Client: The target is a helix-turn-helix protein from Jatrophihabitans.
Target sequence: MQMRVRDLAALTAYVRLLGVSQRRLAGDAGVGHATVNHLLSGRRRHCSAETAAAIERALGCPSGLFFEPVDPVEARVLATRRVTR
Starting antibody Fv, heavy chain and light chain: VH: QVQLQQPGAELVKPGASVKLSCKASGYTFTDYDIHWVKQRPGRGLEWIGRIITRVGFAAYNEKFKSKATLQVDKPSSTAYMQLSSLTSEDSAVYYCARQPNDDDNGMDYWGQGTTLTVSS VL: QAVVTQESALTTSPGETVTLTCRSSTGAVSDGRNFNWVQEKPDHLFTGLIGGTSNRIPGVPARFSGSLIGDKAALTITGGQTEDEAIYFCALWVGGLLVFGGGTKLTVL

The predicted pose of the binder on its target:
Amino acid sequence: MQMRVRDLAALTAYVRLLGVSQRRLAGDAGVGHATVNHLLSGRRRHCSAETAAAIERALGCPSGLFFEPVDPVEARVLATRRVTR
Amino acid sequence: QVQLQQPGAELVKPGASVKLSCKASGYTFTDYDIHWVKQRPGRGLEWIGRIITRVGFAAYNEKFKSKATLQVDKPSSTAYMQLSSLTSEDSAVYYCARQPNDDDNGMDYWGQGTTLTVSS
Amino acid sequence: QAVVTQESALTTSPGETVTLTCRSSTGAVSDGRNFNWVQEKPDHLFTGLIGGTSNRIPGVPARFSGSLIGDKAALTITGGQTEDEAIYFCALWVGGLLVFGGGTKLTVL
């Protein structure tokens, strides 16, 4: 299942409130630093459900606070783009 | 001097609840998050969870989600872990440890632990 | 759930170099920065050694170093001291959750 950042401004504001570095967040989540950097900069809007859950647990926030499921139509479009690239 | 001060021992009866404390001193409490770790002889270390001190949100090991509740009191620079419905399996040493917000250094300083004995 | 595996015991001598390893059942992660090392000395004295797989925590002696070797995290003690006799735990972040290894008892004879 693909997930989308609900509100980038809210996410970045929360990370700033916590004072956590991207390196700590990536390490705690067990994901690549580039993934965290791209999601927090808005360069990337989508990630797997596993990545979204890992980031939210590393942020200590309730599940679903910053990431939401993409609808089935959008998920198929994203999968098609990945295959043709 | 950085300290995480924990009571040395707690004795409680089965079925009760207990609230273990971890008082921080020598640093800015909200610049570090607090982990809780269980140690039993022959069982190694088990991570219970971590509380984000600035906001009071916690993440838990699934094994402990129904057993432990993590809290902080910022004015007193104190973290708490409440353990509910105690059984003999909860007899252990419980540690608190801090993790810096701005680095991936892990848990740098640890409390000396509270020995919890659950006895009928 | 991830399982983190360490040697149960190792023996070394003063002045020698010893390497402790830590392997995850989930394998290596993309940038490998999610391993941590903690020392327990005989009186239940815990201190952090290494975070982010290779970052020595301030105040930790320079003889301690962390690295990745293949799919394992490694803690190397270069020129070990008698005071390094301790139990060493590896801890791994998996999906925002922390998992400890079983610990390695290091004996320095």
């Amino acid at each position: 299942m693909q997930m989308r950042v609900r509100d980038l401004a809210a996410l970045t504001a929360y990370v700033r409130l916590l004072g956590v570095s991207q390196r700590r967040l990536a390490g705690d989540a067990g994901v690549g630093h580039a993934t965290v950097n791209h999601l927090l900069s808005g360069r990337r809007r989508h990630c797997s459900a596993e990545t979204a859950a890992a980031i939210e647990r590393a942020l200590g926030c309730p599940s679903g606070l910053f990431f939401e499921p993409v609808d089935p139509v959008e998920a198929r479009v994203l999968a098609t783009r990945r295959v043709t690239r | 001097q950085v300290q995480l001060q924990q009571p040395g021992a707690e004795l409680v009866k089965p079925g009760a609840s207990v609230k273990l404390s971890c008082k921080a001193s020598g640093y800015t409490f909200t610049d570090y998050d607090i982990h809780w770790v269980k140690q039993r002889p022959g069982r190694g270390l088990e991570w219970i969870g971590r509380i984000i001190t600035r906001v009071g949100f916690a993440a838990y090991n699934e094994k402990f989600k129904s057993k432990a509740t993590l809290q902080v009191d910022k004015p007193s620079s104190t973290a708490y872990m409440q353990l509910s419905s105690l059984t003999s399996e909860d007899s252990a040493v419980y540690y608190c440890a801090r993790q810096p917000n701005d680095d991936d250094n892990g848990m740098d300083y640890w409390g000396q632990g509270t020995t919890l004995t659950v006895s009928s | 759930q991830a399982v983190v595996t360490q040697e149960s015991a190792l023996t070394t001598s003063p002045g020698e170099t010893v390497t402790l390893t830590c392997r995850s059942s989930t394998g290596a992660v993309s940038d490998g920065r999610n391993f941590n090392w903690v020392q327990e000395k005989p009186d239940h004295l815990f201190t952090g050694l290494i975070g982010g797989t290779s970052n020595r925590i301030p105040g930790v002696p320079a003889r301690f170093s962390g690295s990745l070797i293949g799919d394992k995290a490694a803690l190397t003690i270069t020129g070990g001291q008698t005071e390094d006799e301790a139990i060493y735990f590896c801890a791994l972040w998996v999906g925002g959750l922390l998992v400890f290894g079983g610990g390695t008892k290091l004996t320095v004879l």
Every structure and every effect on binding discussed here is computed, not measured in an experiment.

Client: Trial 1 is heavy-chain F57->L, numbering straight along each chain. F57 sits in CDR-H2 and rests against the target's Y14, G60, C61 and P62. Assuming the variant were built, would it beat the template, here the starting design, at binding the target?

Consultant: Probably not; it is predicted to fall far short, so the template stays as it is. The model finds no trustworthy pose, so no new contacts can be read. Leucine is greasy like phenylalanine but lacks the aromatic ring, and perhaps it offers nothing in exchange.

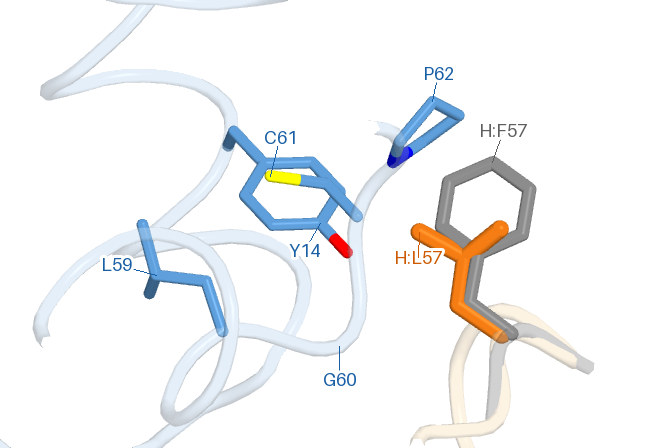
Heavy-chain F57->L, with the old side chain in gray, the new one in orange and the target's Y14, L59, G60, C61 and P62 in blue. Only one of the repeated predictions is pictured each time, with dashes for its possible hydrogen bonds; only those that persist from model to model count as bonds in the text.

Client: Trial 2 pairs heavy-chain R54->Y + light-chain W93->F. The R54 side chain, in CDR-H2, hydrogen-bonds to the backbone of the target's L17 and lies along L18. W93, in CDR-L3, covers G27 and D28 and hydrogen-bonds to D28. I'd welcome your opinion on whether the pair pushes predicted affinity up or down.

Consultant: Down, and by a lot. The template is unchanged, and the predicted complex is too uncertain to show what replaces those contacts. Phenylalanine cannot make tryptophan's hydrogen bond and tyrosine lacks arginine's charge, so either change may hurt; the trial cannot separate them.

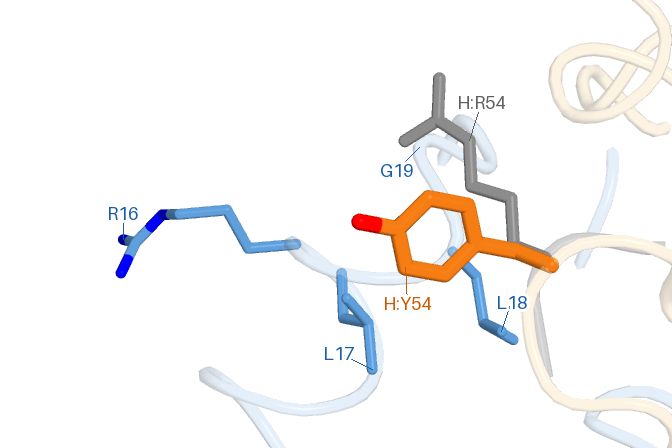
Heavy-chain R54->Y beside the target's R16, L17, L18 and G19.

Client: Trial 3 is heavy-chain D103->N. D103, in CDR-H3, only grazes the target's S21 and R24. Will the target be bound less tightly after this change?

Consultant: Yes, much less tightly, by prediction, and the template holds. Again the model commits to no reliable placement. The contacts don't explain so large a drop: asparagine is close to aspartate in size, and the old residue has little contact to lose.

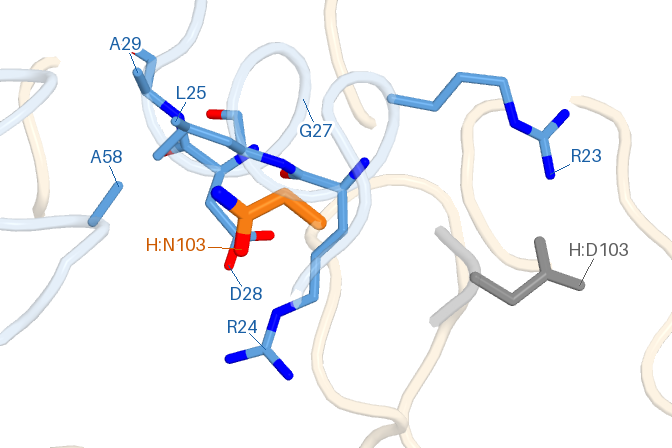
Heavy-chain D103->N near the target's R23, R24, L25, G27, D28, A29 and A58.

Client: Trial 4 returns to CDR-H2 with heavy-chain F57->N. The template still has F57 against the target's Y14, G60, C61 and P62. Does asparagine there weaken binding?

Consultant: No, it is predicted to strengthen it, so N57 joins the template. N57 hydrogen-bonds to the target's Y14 and rests on L18. Elsewhere, heavy-chain R54 adds a bond to the L18 backbone, while heavy-chain R50 loses its salt bridge with D28. A likely reason is that a polar side chain can hydrogen-bond here, which neither phenylalanine nor leucine can do.

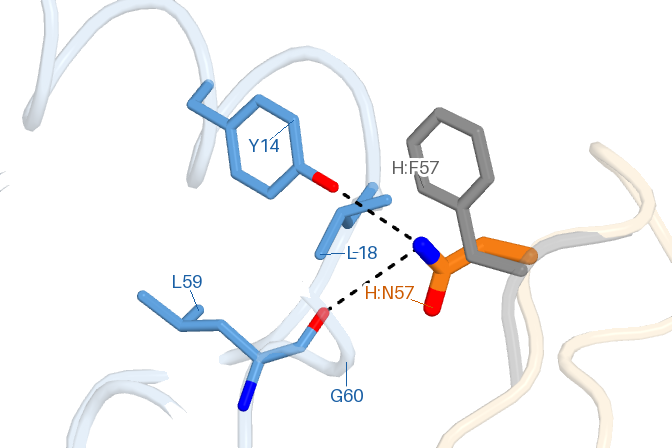
Heavy-chain F57->N with the target's Y14, L18, L59 and G60.

Client: Trial 5 is light-chain V94->L, made on the template with N57. V94, in CDR-L3, just brushes the target's A29. Assuming this variant were built, would it beat the template?

Consultant: Probably not; the prediction puts it far behind, and valine stays. L94 has no steady contact with the target. Heavy-chain R50 regains its salt bridge with D28, but heavy-chain R54 loses its bonds to the L17 and L18 backbone. Leucine is slightly larger than valine, which may disturb the fit.

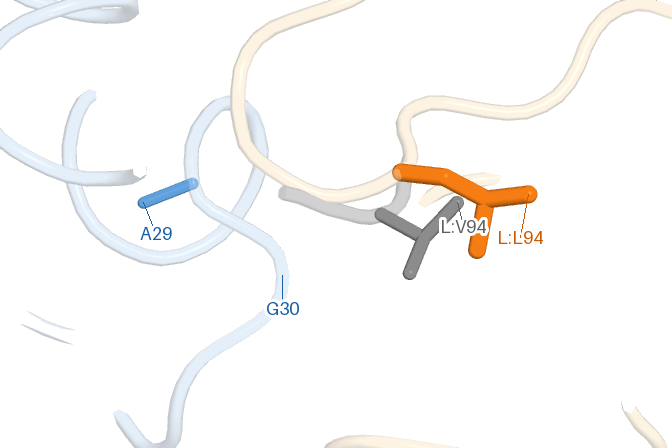
Light-chain V94->L near the target's A29 and G30.

Client: Trial 6 joins heavy-chain D102->Q + light-chain G96->N. D102, in CDR-H3, skims the target's S21 and R24. G96, in CDR-L3, bonds backbone to backbone with A29. Do you expect the pair to push affinity up or down?

Consultant: Down, heavily, in the predictions; neither change is kept. No dependable pose emerges. Asparagine adds a side chain where glycine has none, which may disturb that backbone contact, but the loss of charge at D102 comes with it, so the blame stays shared.

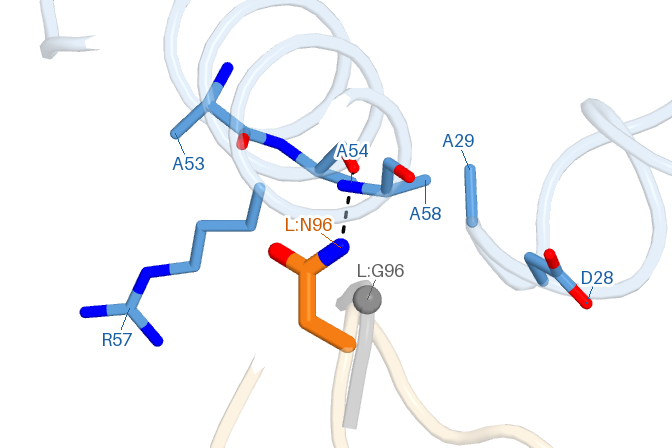
Light-chain G96->N near the target's D28, A29, A53, A54, R57 and A58.

Client: Trial 7 is heavy-chain R50->P. In the template, R50 in CDR-H2 hydrogen-bonds through its side chain to the backbone of the target's A58, though it also sits near the like-charged R24. Will the target be bound less tightly?

Consultant: Yes, far less tightly, as modelled, and R50 remains in the template. The complex can't be placed with confidence. Proline has no polar side chain to replace arginine's hydrogen bond, a plausible reason for the loss.

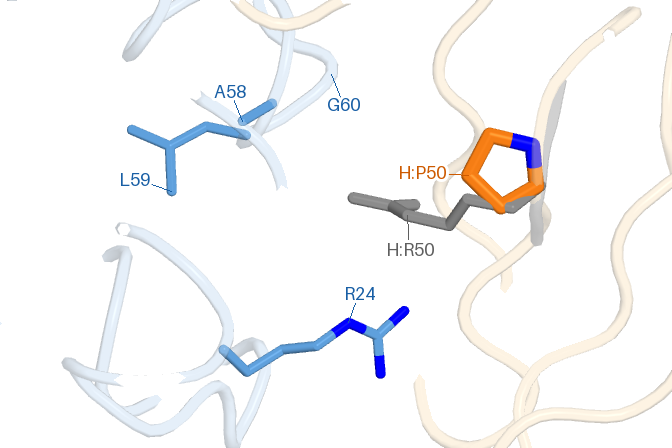
Heavy-chain R50->P with the target's R24, A58, L59 and G60.

Client: Trial 8 is heavy-chain D104->Y. D104, in CDR-H3, lies against the target's R23. Does tyrosine weaken binding?

Consultant: No, predicted binding looks unaffected, and the template keeps D104. Y104 also lies against R23, although heavy-chain R54 loses its bond to the L17 backbone. An aromatic ring can rest on an arginine side chain, which may be why the swap is tolerated.

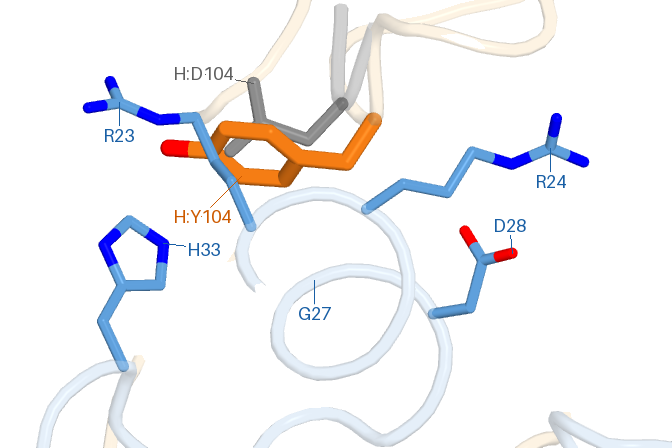
Heavy-chain D104->Y near the target's R23, R24, G27, D28 and H33.

Client: Trial 9 combines heavy-chain V55->I + heavy-chain D104->E. V55, in CDR-H2, lightly touches the target's L17 and L18, and D104 lies against R23. Assuming the double variant were built, would it beat the template?

Consultant: Probably not; it is expected to fall far short, and both old residues stay. Yet I55 rests more fully on Y14, L17 and L18, and E104 still meets R23. Heavy-chain R54 does lose its bond to the L17 backbone, but so it does in trial 8, without harm. The contacts leave this result unexplained.

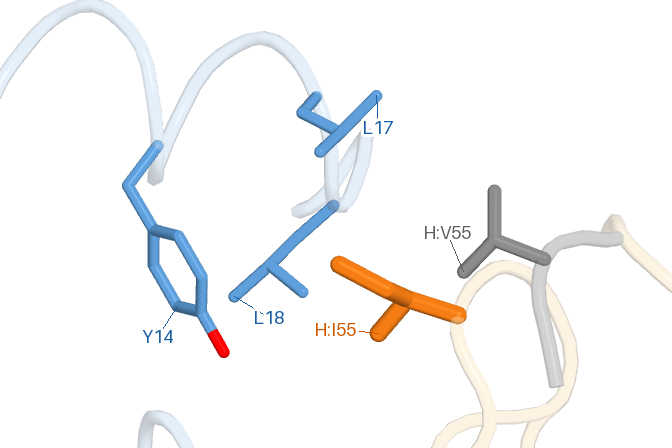
Heavy-chain V55->I with the target's Y14, L17 and L18.

Client: Trial 10 joins heavy-chain Q99->E + heavy-chain D104->S, both in CDR-H3. Q99 hydrogen-bonds to the target's R24 and rests on it; D104 lies against R23. Would affinity go up or down?

Consultant: Neither direction, it seems from the predictions, so the template is unchanged. E99 forms a salt bridge with R24, while S104 has no steady contact. The new opposite charge may offset the contact lost at R23, though the pair can't confirm that.

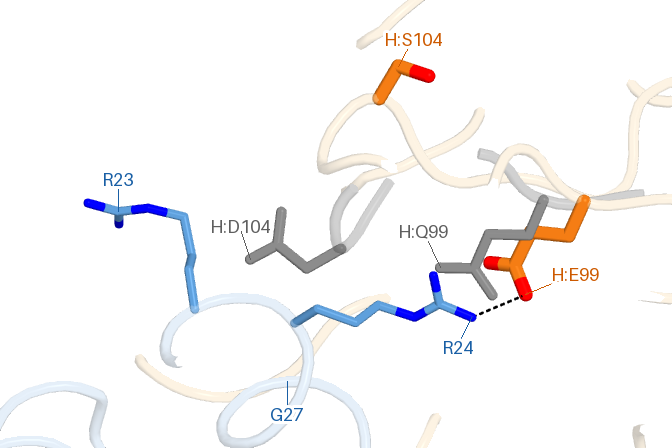
Heavy-chain Q99->E + D104->S with the target's R23, R24 and G27.

Client: Trial 11 pairs heavy-chain D33->N + light-chain G96->E. D33, in CDR-H1, holds a salt bridge with the target's R24, and G96 makes its backbone bond with A29. Will the target be bound less tightly?

Consultant: Yes, much less tightly, on the computed ranking; the template stands. No pose is clear enough to read. Asparagine has no charge to pair with R24, and glutamate adds bulk and charge at a glycine, so either could be responsible.

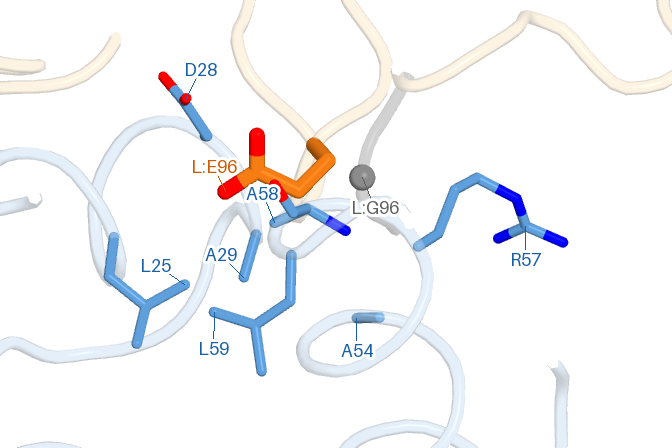
Light-chain G96->E near the target's L25, D28, A29, A54, R57, A58 and L59.

Client: Trial 12 is heavy-chain R50->G + light-chain G95->E. R50 still bonds to the A58 backbone. G95, in CDR-L3, uses its own backbone to bond with the target's A29 and R57. Does this pair weaken binding?

Consultant: Yes, it does, severely, according to the predictions, and neither change carries forward. The model again gives no convincing arrangement. Glycine, like proline in trial 7, cannot supply arginine's side-chain bond, but G95->E may contribute as well.

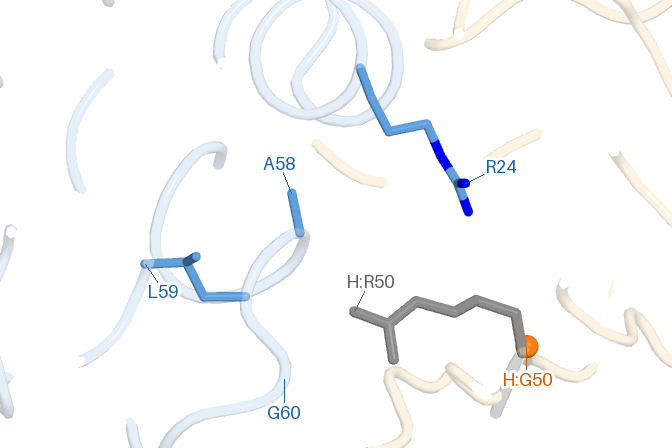
Heavy-chain R50->G with the target's R24, A58, L59 and G60.

Client: Trial 13 joins heavy-chain D102->E + light-chain G96->Y. D102 skims S21 and R24; G96 bonds to the A29 backbone. Assuming this variant were built, would it beat the template?

Consultant: Probably not; it is predicted to trail badly, leaving the template alone. The new contacts can't be resolved. Glutamate keeps the negative charge, whereas tyrosine puts a large ring where glycine has no side chain. That makes G96->Y the likelier culprit, though not a proven one.

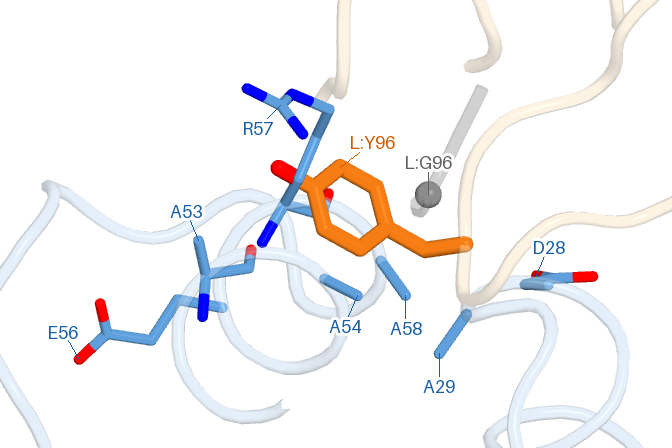
Light-chain G96->Y near the target's D28, A29, A53, A54, E56, R57 and A58.

Client: Trial 14 is heavy-chain D103->S. In the present template, D103 merely grazes the target's R24. Up or down?

Consultant: Up, by prediction, and S103 enters the template beside N57. S103 itself only skims S21 and R24. Elsewhere, heavy-chain Q99 gains a hydrogen bond to D28 and N57 one to the G60 backbone, while R54 loses its backbone bonds. Serine is smaller than either aspartate or asparagine, which may help, but the contacts don't settle it.

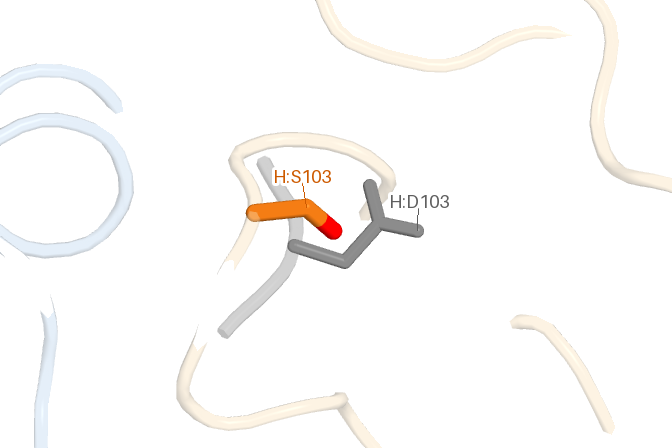
Heavy-chain D103->S, with no target residue close enough to be drawn.

Client: Trial 15 combines heavy-chain N57->R + heavy-chain P100->G. N57 now hydrogen-bonds to the target's Y14 and to the backbone of L59 and G60. P100, in CDR-H3, bonds through its backbone to R24. Will the target be bound less tightly?

Consultant: Yes, less tightly, the predictions say, so N57 and P100 stay. R57 only brushes Y14, G60 and P62, while G100 keeps the backbone bond to R24. Losing N57's hydrogen bonds is a reasonable explanation, but the pair doesn't isolate it.

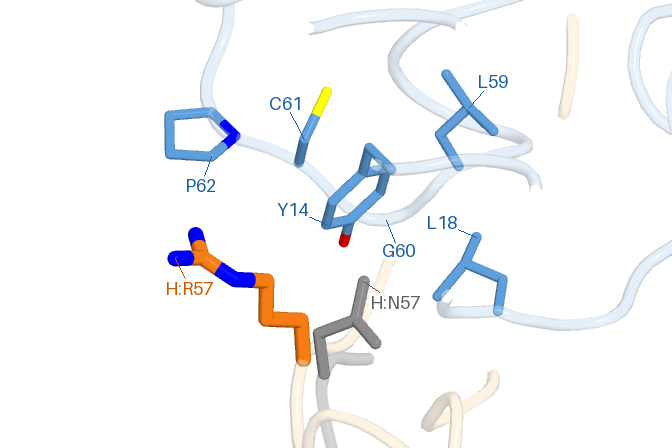
Heavy-chain N57->R with the target's Y14, L18, L59, G60, C61 and P62.

Client: Trial 16 is heavy-chain Q99->R + heavy-chain P100->G. Q99 hydrogen-bonds to the target's R24 and D28, and P100 has its backbone bond to R24. Does the pair weaken binding?

Consultant: No, it is predicted to strengthen it, and both changes join the template. R99 forms a salt bridge with D28 despite sitting near the like-charged R24, and G100 now just touches R24. The opposite charges of R99 and D28 may favor the pair, but neither change can claim the gain alone.

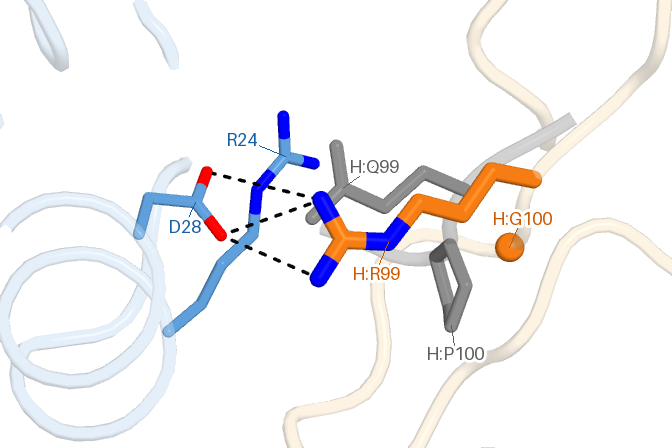
Heavy-chain Q99->R + P100->G with the target's R24 and D28.

Client: Trial 17 is heavy-chain A58->P. A58, in CDR-H2, barely reaches the target's G60. Assuming this variant were built, would it beat the template?

Consultant: Probably not; they'd be even, by prediction, and A58 stays. P58 makes the same faint contact. Neighboring N57 loses its bond to the L59 backbone and S103 its contact with R23, yet the ranking hardly moves. The small part residue 58 plays may be why.

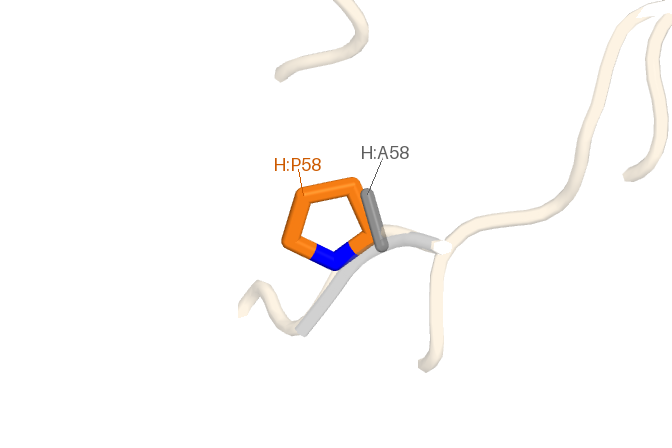
Heavy-chain A58->P, with no target residue close enough to be drawn.

Client: Which design is best overall?

Consultant: The template from trial 16, predicted to bind far better than the start. It carries heavy-chain F57->N, D103->S, Q99->R and P100->G, with the light chain untouched.
Final design, heavy chain and light chain: VH: QVQLQQPGAELVKPGASVKLSCKASGYTFTDYDIHWVKQRPGRGLEWIGRIITRVGNAAYNEKFKSKATLQVDKPSSTAYMQLSSLTSEDSAVYYCARRGNDSDNGMDYWGQGTTLTVSS VL: QAVVTQESALTTSPGETVTLTCRSSTGAVSDGRNFNWVQEKPDHLFTGLIGGTSNRIPGVPARFSGSLIGDKAALTITGGQTEDEAIYFCALWVGGLLVFGGGTKLTVL

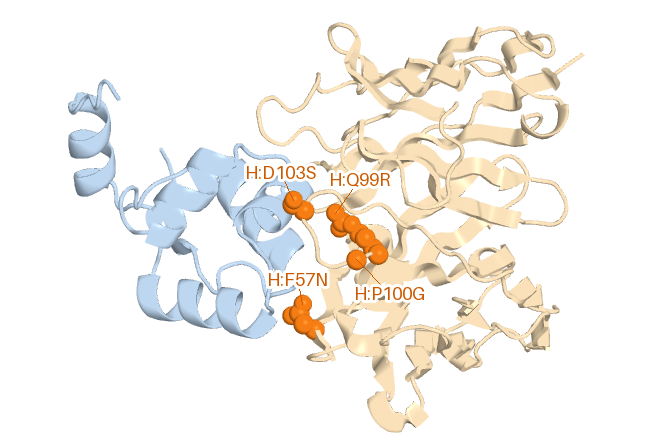
The whole final complex, target in pale blue and binder in pale orange, with side chains that differ from the start as orange spheres.

Client: What does this target want from a binder?

Consultant: The predictions favor a polar, hydrogen-bonding side chain at heavy-chain 57, facing the target's Y14 and the L59 backbone. Asparagine does better there than phenylalanine; leucine fails, and arginine loses ground in a pair. Heavy-chain R50 is worth keeping for its bond to the A58 backbone, since proline fails alone and glycine fails in a pair.

Charge should match the target. Acids at heavy-chain 33 and 104 can pair with R24 and R23, though position 104 also accepts tyrosine. At heavy-chain 99, arginine can pair with D28, but its gain comes together with P100->G. Serine is favored at heavy-chain 103, for reasons still unclear.

On the light chain, keep V94, and keep glycine at 95 and 96, whose backbones bond to the target. Every side chain tried at those glycines fails, though always alongside another change. Treat heavy-chain R54, V55 and D102 and light-chain W93 with similar caution: they are changed only in losing pairs, so their own weight is unknown.